The site on this Exiguobacterium YCII-related domain-containing protein mixes oily side chains with acidic ones. A binder, here a nanobody, must cover the oily surface without burying charges that have no partner.

Target sequence: MMFLVTGYFNADKMNEKTDLEIDQIMATCEPYLQELYASEQVLMDMGLEASMKQLKRESHQISITDGPVTESKEVMGSAFVIEALDMEDAVRIASIHPTTQVPEAEALGWRLEIRPVHYYRERE

Starting nanobody: QVQLQESGGGLVQPGGSLRLSCAASGTIVGDNDMGWYRQAPGKERELVASIYTFMYIRYAESVEGRFTISRDNVKNTLYLQMNSLKPEDTAMYYCRDITDDSWGQGTQVTVSS

The two are predicted to dock like this:
Amino acid sequence: MMFLVTGYFNADKMNEKTDLEIDQIMATCEPYLQELYASEQVLMDMGLEASMKQLKRESHQISITDGPVTESKEVMGSAFVIEALDMEDAVRIASIHPTTQVPEAEALGWRLEIRPVHYYRERE
Amino acid sequence: QVQLQESGGGLVQPGGSLRLSCAASGTIVGDNDMGWYRQAPGKERELVASIYTFMYIRYAESVEGRFTISRDNVKNTLYLQMNSLKPEDTAMYYCRDITDDSWGQGTQVTVSS
């Protein structure tokens, strides 16, 4: 089964850290990312920029805005697809990810969401 | 070992644009934490932008909204798109592989009327 995992952080909390602190925190992520990829269960991994466009239909037209989707300071920074036996296995694999492993994660508002994929189509 | 070669610097008028490139060998840009730094004469080297393997991008406050860091994993190249350039952006710009702590030789950007 395929699962989409999305990762989030708090932008204000990240910005409170110095450049050196960020470098050091990110260095602690490397072993966990290597372990996650070594599982060979990650089918796709994407890093996302904070810049975004929101498109929706309003008053019979397409409305396009640049702002955040929600009022929270939360930013989606990553998305990856895993192949797992079931949700329990998906939780086990996703728990390897630095988001739940590094000590600083709680203070920085890091978290994951896991969703089963029920429809998948890729370009030929 | 690791070699980083910057290009794309030059002289530009205020309000202009430049795109810096950093061609890498002996390392993989997509696998490592990477950054652009700058140093003006008589000043300390400062971070301009960094991109992390954990998929986080950080900008110096002075360049946010004007500069964009990116990478092309096929070309193994790091980029810095610099828009709305100001005289204060005049500096030597350096590419860094943060993971390996390796530096390029730098490319000069000069913004003057």
């Amino acid at each position: 089964m395929m699962f989409l995992v999305t990762g989030y952080f708090n932008a204000d909390k990240m910005n409170e850290k110095t450049d050196l602190e960020i470098d050091q925190i990110m260095a602690t992520c490397e072993p966990y990312l290597q372990e996650l990829y070594a599982s060979e269960q990650v089918l796709m991994d994407m890093g996302l920029e904070a810049s975004m466009k929101q498109l929706k239909r309003e008053s019979h037209q397409i409305s396009i805005t640049d702002g955040p989707v929600t009022e929270s300071k939360e930013v989606m920074g990553s998305a990856f697809v895993i192949e797992a036996l079931d949700m329990e296995d998906a939780v086990r694999i996703a728990s390897i990810h630095p988001t739940t492993q590094v000590p600083e994660a709680e203070a920085l508002g890091w978290r994951l969401e896991i969703r089963p994929v029920h429809y998948y189509r890729e370009r030929e | 070992q690791v070699q980083l070669q910057e290009s794309g610097g030059g002289l530009v008028q205020p309000g202009g644009s430049l795109r810096l490139s950093c061609a890498a060998s002996g390392t993989i840009v997509g696998d490592n934490d990477m950054g652009w730094y700058r140093q003006a004469p008589g000043k300390e080297r400062e971070l301009v932008a960094s991109i992390y393997t954990f998929m986080y991008i950080r900008y110096a406050e002075s360049v946010e909204g004007r500069f964009t860091i990116s990478r092309d994993n096929v070309k193994n190249t790091l980029y810095l798109q610099m828009n709305s350039l100001k005289p204060e952006d005049t500096a030597m710009y350096y590419c860094r592989d943060i993971t390996d702590d390796s530096w390029g030789q730098g490319t000069q950007v000069t913004v003057s009327s």

All structures and binding outcomes here are computed rather than measured. Numbering runs sequentially along each chain, not by an antibody scheme. Each variant edits the running best, initially the starting nanobody.

## Variant 1

Is tyrosine 56 to methionine expected to keep, gain or lose binding?

Prediction: Likely to lose binding heavily. In the binder's CDR2 loop, Tyr56 rests against target Phe9, Met14, Ile22 and Met26. Methionine yields no reliable pose, suggesting that a flexible chain cannot replace the ring.

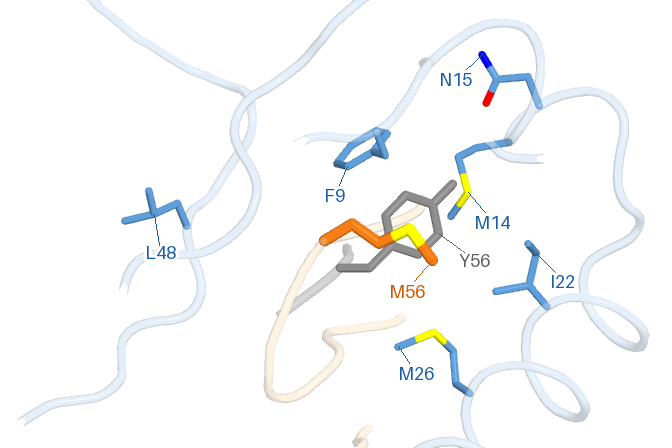
Tyrosine 56 (gray) to methionine (orange), with target residues in blue, including Phe9, Met14 and Ile22. Throughout, dashed lines are the polar contacts of just the one model drawn; some don't hold up in repeat predictions, and the text doesn't count them.

## Variant 2

Should phenylalanine 54 to histidine be considered a gain-of-binding edit?

Prediction: No, it is about neutral. Phe54 in CDR2 contacts target Met26, His97, Thr99 and Trp110. Histidine only grazes other residues, so those contacts seem dispensable. The running best keeps phenylalanine.

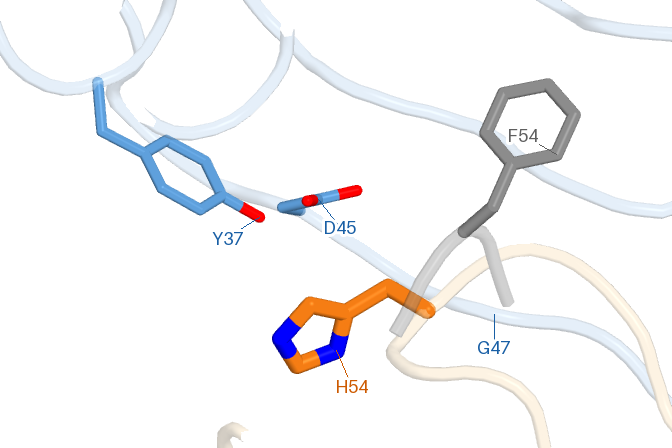
Phenylalanine 54 to histidine near target Tyr37, Asp45 and Gly47, with the old binder overlaid on the new pose.

## Variant 3

Does phenylalanine 54 to arginine give better affinity than the running best has?

Prediction: No, poorer affinity. Arginine forms a salt bridge with target Glu30 and a hydrogen bond to target Tyr37, but the binder shifts, perhaps at a cost these bonds cannot repay.

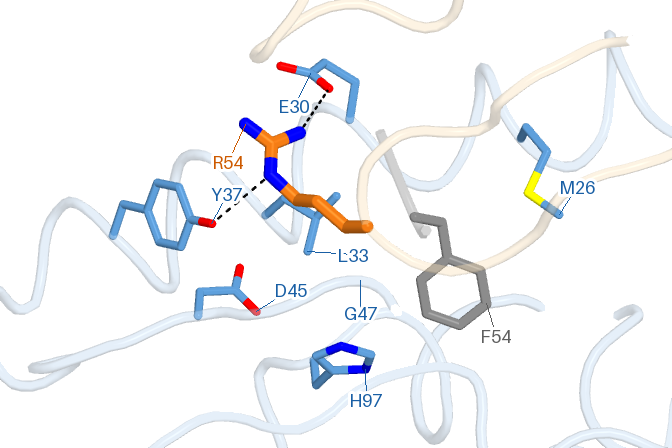
Phenylalanine 54 to arginine, with target Glu30, Leu33 and Tyr37.

## Variant 4

Is binding impaired by tyrosine 52 to valine?

Prediction: Yes, severely. Tyr52 in CDR2 lies against target Ile22, Asp23 and Met26 and hydrogen-bonds to that aspartate. Valine gives no dependable pose, plausibly because it lacks both reach and a hydroxyl.

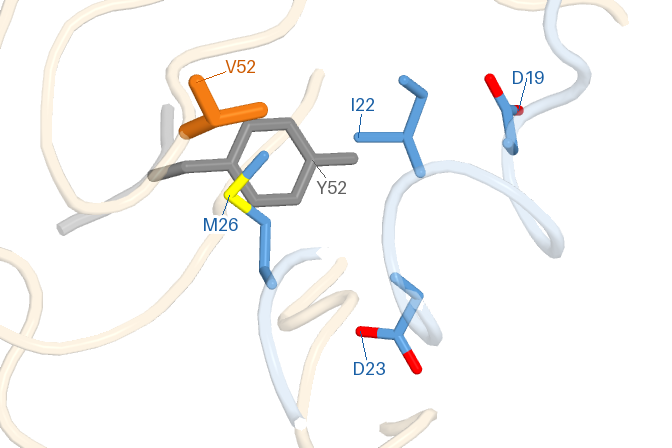
Tyrosine 52 to valine, with target Ile22, Asp23 and Met26.

## Variant 5

Can I order aspartate 33 to glycine with tyrosine 56 to phenylalanine without worrying about losing binding?

Prediction: No, binding likely drops sharply. Phe56 keeps the tyrosine's contacts. In CDR1, Asp33 only brushes the target, whereas the Gly33 backbone hydrogen-bonds to target Asp23. That aspartate loses its salt bridge with binder Arg96, which may matter, but neither edit is isolated.

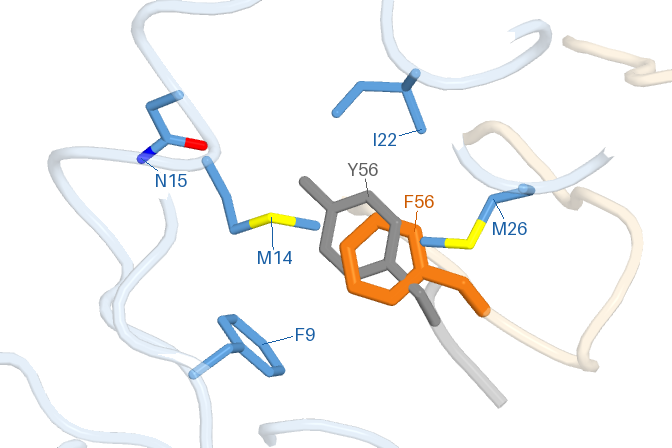
Tyrosine 56 to phenylalanine, with target Phe9, Met14 and Ile22.

## Variant 6

Does tyrosine 52 to phenylalanine with threonine 53 to asparagine outperform the running best at binding?

Prediction: No, it underperforms. Phe52 still meets target Ile22 and Met26 but cannot hydrogen-bond to target Asp23, which now sits near the like charge of binder Asp33. Position 53 stays peripheral. The missing hydroxyl is a plausible cause, though either edit could contribute.

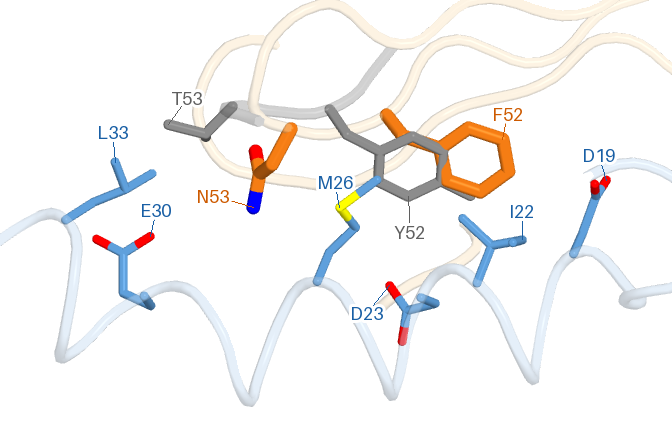
Tyrosine 52 to phenylalanine and threonine 53 to asparagine, with target Asp23, Met26 and Glu30.

## Variant 7

Would tyrosine 52 to arginine keep, gain or lose binding?

Prediction: Likely to lose a great deal. No trustworthy pose emerges, despite the acidic target Asp23 nearby. Opposite charge apparently cannot substitute for tyrosine's fit against the helix.

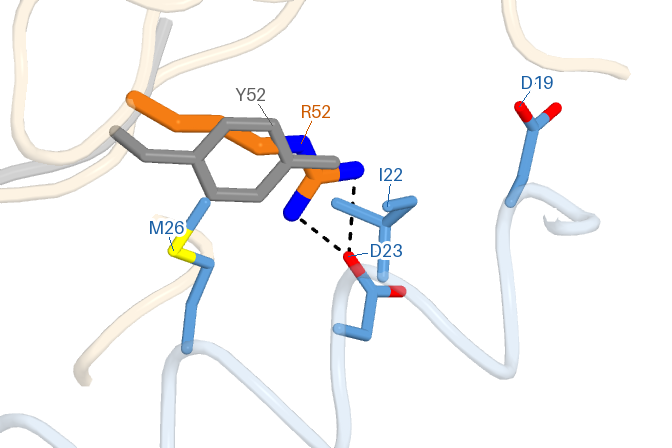
Tyrosine 52 to arginine, with target Asp19, Ile22 and Asp23.

## Variant 8

Does aspartate 33 to valine with tyrosine 56 to phenylalanine count as a gain-of-binding variant?

Prediction: No, it loses binding badly. Without a reliable pose, contacts cannot explain why. Both variants carrying Phe56 also replace binder Asp33, so the value of the Tyr56 hydroxyl remains unsettled.

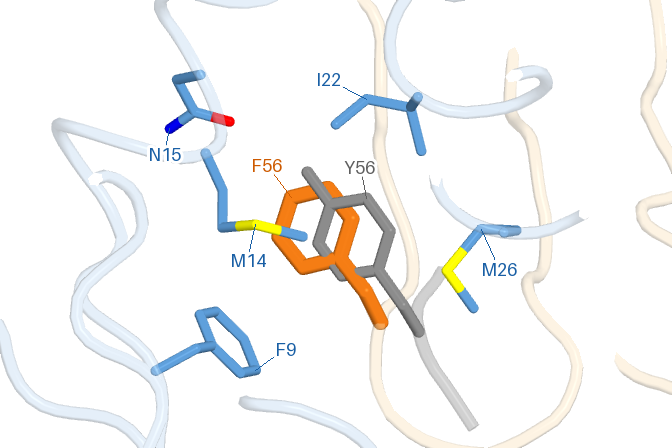
Tyrosine 56 to phenylalanine, with target Met14, Asn15 and Met26.

## Variant 9

Does phenylalanine 54 to arginine with methionine 55 to phenylalanine improve affinity?

Prediction: No, affinity is much poorer. Met55 touches target Met46 and Gly47, whereas Phe55 meets target Met26, Cys29, His97 and Pro98. Arg54 again pairs with target Glu30 in a shifted pose, and binder Tyr56 loses target Ile22. The pair fares worse than arginine alone, perhaps because two bulky replacements fit poorly together.

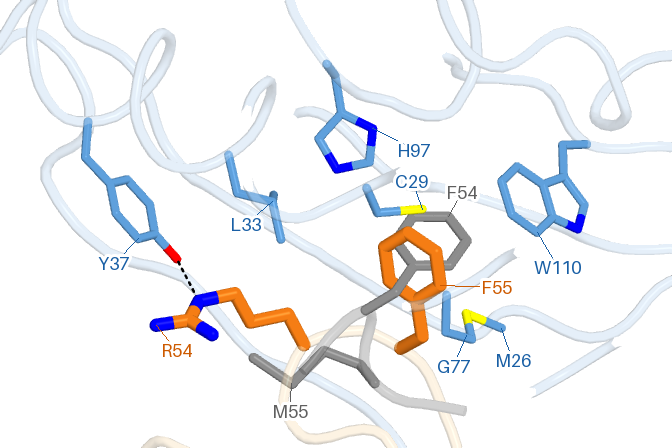
Phenylalanine 54 to arginine and methionine 55 to phenylalanine, with target Met26, Cys29 and Tyr37.

## Variant 10

Is binding impaired by aspartate 31 to tyrosine with arginine 58 to proline?

Prediction: Yes, impaired. Arg58 in CDR2 forms a salt bridge with target Asp19 and hydrogen-bonds to the backbone of target Met14 and Lys17. Neither new residue holds a steady contact. Since Asp31 in CDR1 only skims the target, losing arginine seems the likelier cause.

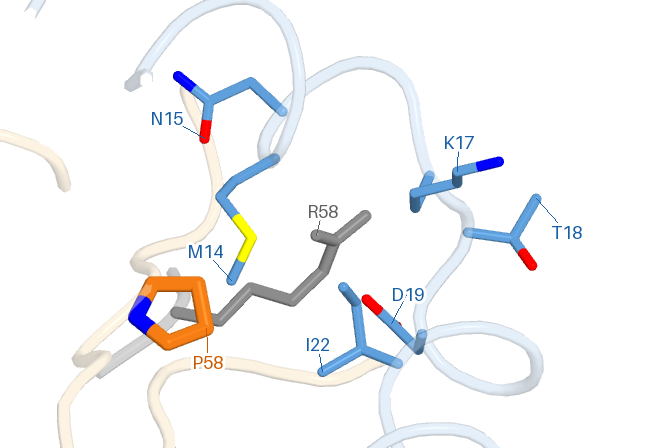
Arginine 58 to proline, with target Met14, Lys17 and Asp19.

## Variant 11

Can I order tyrosine 52 to glycine without risking binding?

Prediction: No, binding likely falls steeply. Glycine removes the side chain that covers target Ile22 and Met26 and may also loosen the loop. The binder cannot be placed with confidence.

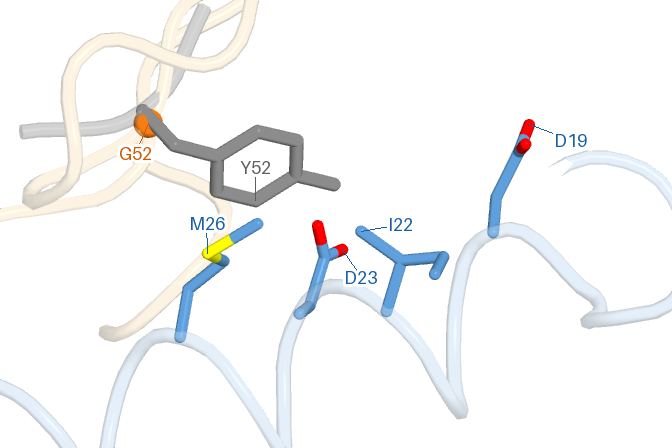
Tyrosine 52 to glycine, with target Ile22, Asp23 and Met26.

## Variant 12

Does arginine 58 to lysine outperform the running best at binding?

Prediction: No, it underperforms. Lysine keeps the salt bridge with target Asp19 but loses the backbone hydrogen bonds and the contact with target Ile22. Arginine's flat guanidinium group, with its multiple hydrogen-bond donors, appears to supply more than charge.

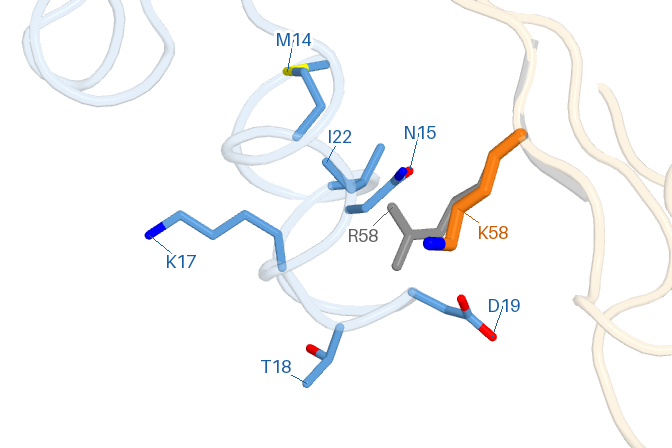
Arginine 58 to lysine, with target Met14, Lys17 and Asp19.

## Variant 13

Is phenylalanine 54 to proline with methionine 55 to phenylalanine expected to keep, gain or lose binding?

Prediction: Likely to gain binding, and both edits enter the running best. Pro54 rests on target Leu33, with a backbone hydrogen bond to target Gly47, while Phe55 meets target Met26 and Cys29. Phe55 fares poorly beside Arg54, so compact proline may accommodate the ring better, though neither edit is tested alone.

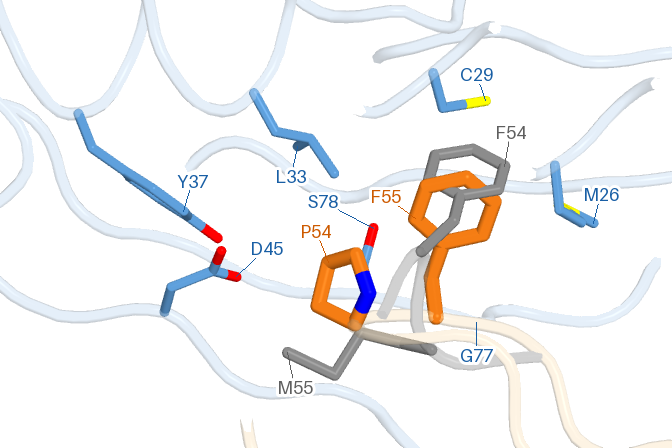
Phenylalanine 54 to proline and methionine 55 to phenylalanine, with target Met26, Cys29 and Leu33.

## Variant 14

Should threonine 53 to leucine be considered a gain-of-binding edit?

Prediction: Yes, it gains binding and is carried forward. Threonine grazes target Leu33, and leucine adds only light touches on target Met26 and Cys29. The benefit may be indirect: binder Pro54 gains target Cys29, and binder Phe55 gains target Phe9 and Gly77. This apparently outweighs losing the hydrogen bond to target Gly47 and binder Tyr56's contact with target Met26.

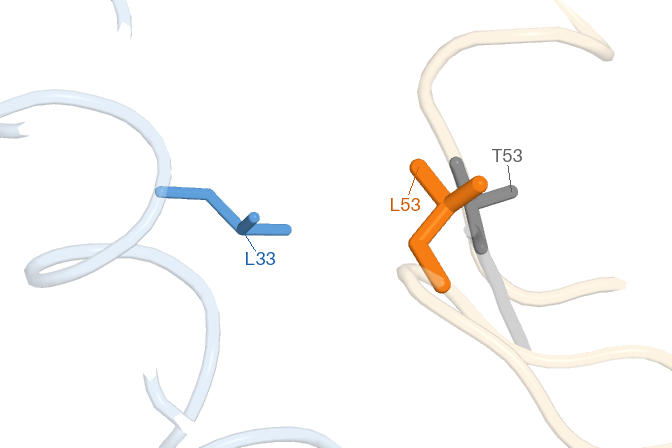
Threonine 53 to leucine, with target Leu33.

## Variant 15

Does aspartate 101 to glycine give better affinity than the running best has?

Prediction: No, about equal affinity. Neither residue at this CDR3 position engages the target consistently, which probably explains the indifference. Aspartate stays.

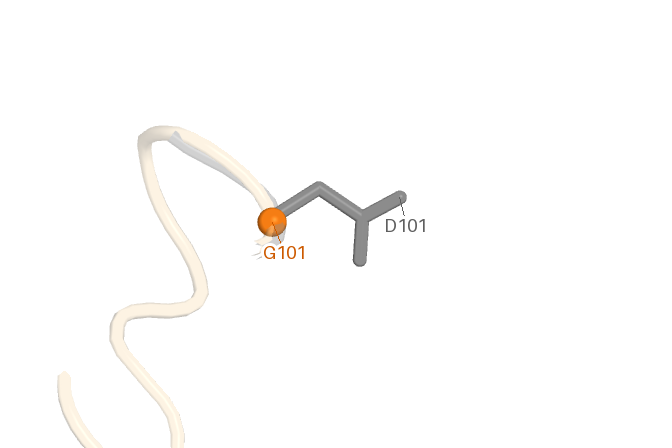
Aspartate 101 to glycine, with no target residue close enough to draw.

## Variant 16

Is binding impaired by phenylalanine 55 to leucine with arginine 58 to leucine?

Prediction: Yes, greatly, and the pose becomes uncertain. Leucine may not match Phe55's reach to target Phe9, Gly77 and Trp110, and its side chain cannot make Arg58's polar bonds. The two costs cannot be separated.

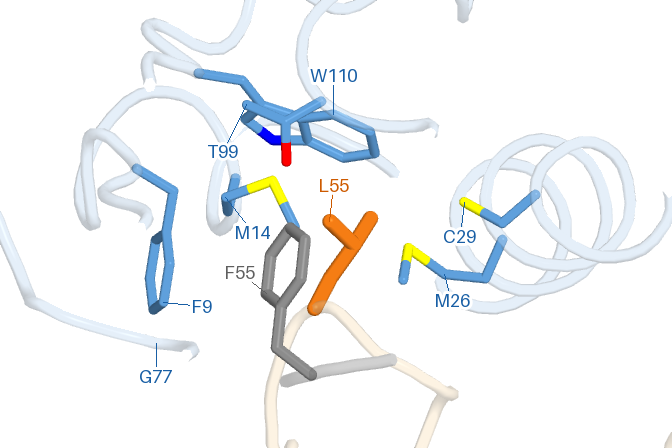
Phenylalanine 55 to leucine, overlaid on the earlier pose, with target Phe9, Gly77 and Trp110.

## Variant 17

Can I order tyrosine 56 to serine with arginine 58 to lysine without worrying about binding?

Prediction: No, binding likely drops sharply, and no convincing pose appears. Lysine alone is unfavorable in the starting design, and small, polar serine probably adds to the loss by uncovering target Phe9, Met14 and Ile22.

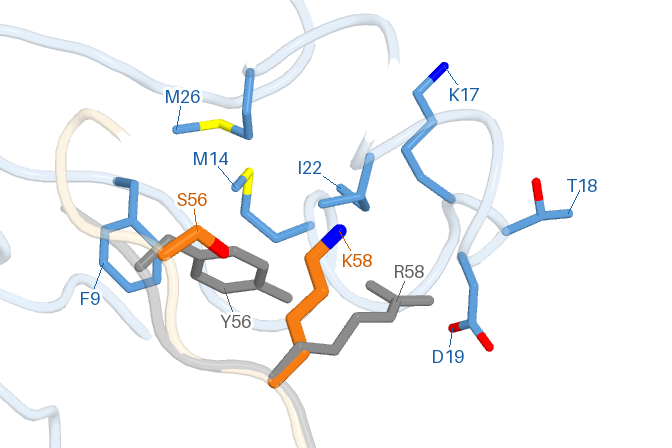
Tyrosine 56 to serine and arginine 58 to lysine, overlaid on the earlier pose, with target Phe9, Met14 and Asp19.

## What this target wants

The best design overall carries threonine 53 to leucine, phenylalanine 54 to proline and methionine 55 to phenylalanine. It has a confidently modelled interface and is predicted to bind better than the start.

Final sequence: QVQLQESGGGLVQPGGSLRLSCAASGTIVGDNDMGWYRQAPGKERELVASIYLPFYIRYAESVEGRFTISRDNVKNTLYLQMNSLKPEDTAMYYCRDITDDSWGQGTQVTVSS

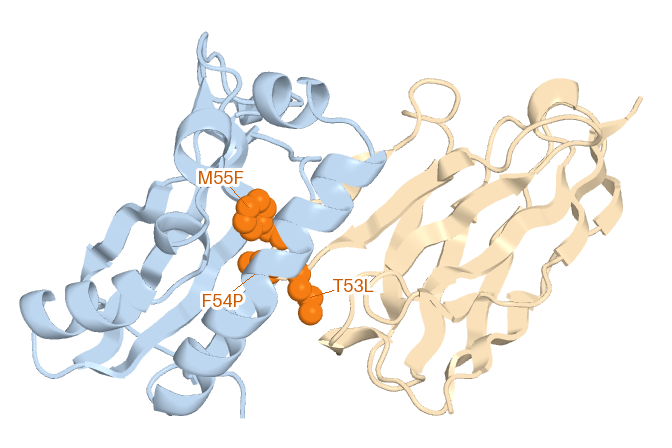
The final complex, with the target pale blue, the binder pale orange and changed side chains as orange spheres.

The predictions favor an interface carried by CDR2. They favor tyrosine at 52, to cover target Ile22 and Met26 while bonding to target Asp23, and tyrosine at 56, against target Phe9 and Met14. At 58 they favor arginine, which reaches both target Asp19 and the neighboring backbone. From CDR3, binder Arg96 adds a salt bridge to target Asp23.

The modelled gains come at binder positions 53 to 55, where leucine, proline and phenylalanine together suit the nonpolar surface around target Phe9, Cys29, Leu33 and Trp110. The predictions argue against replacing binder Tyr52 or Tyr56, trading Arg58 even for lysine, or placing arginine at 54, where a new salt bridge comes with a shifted pose.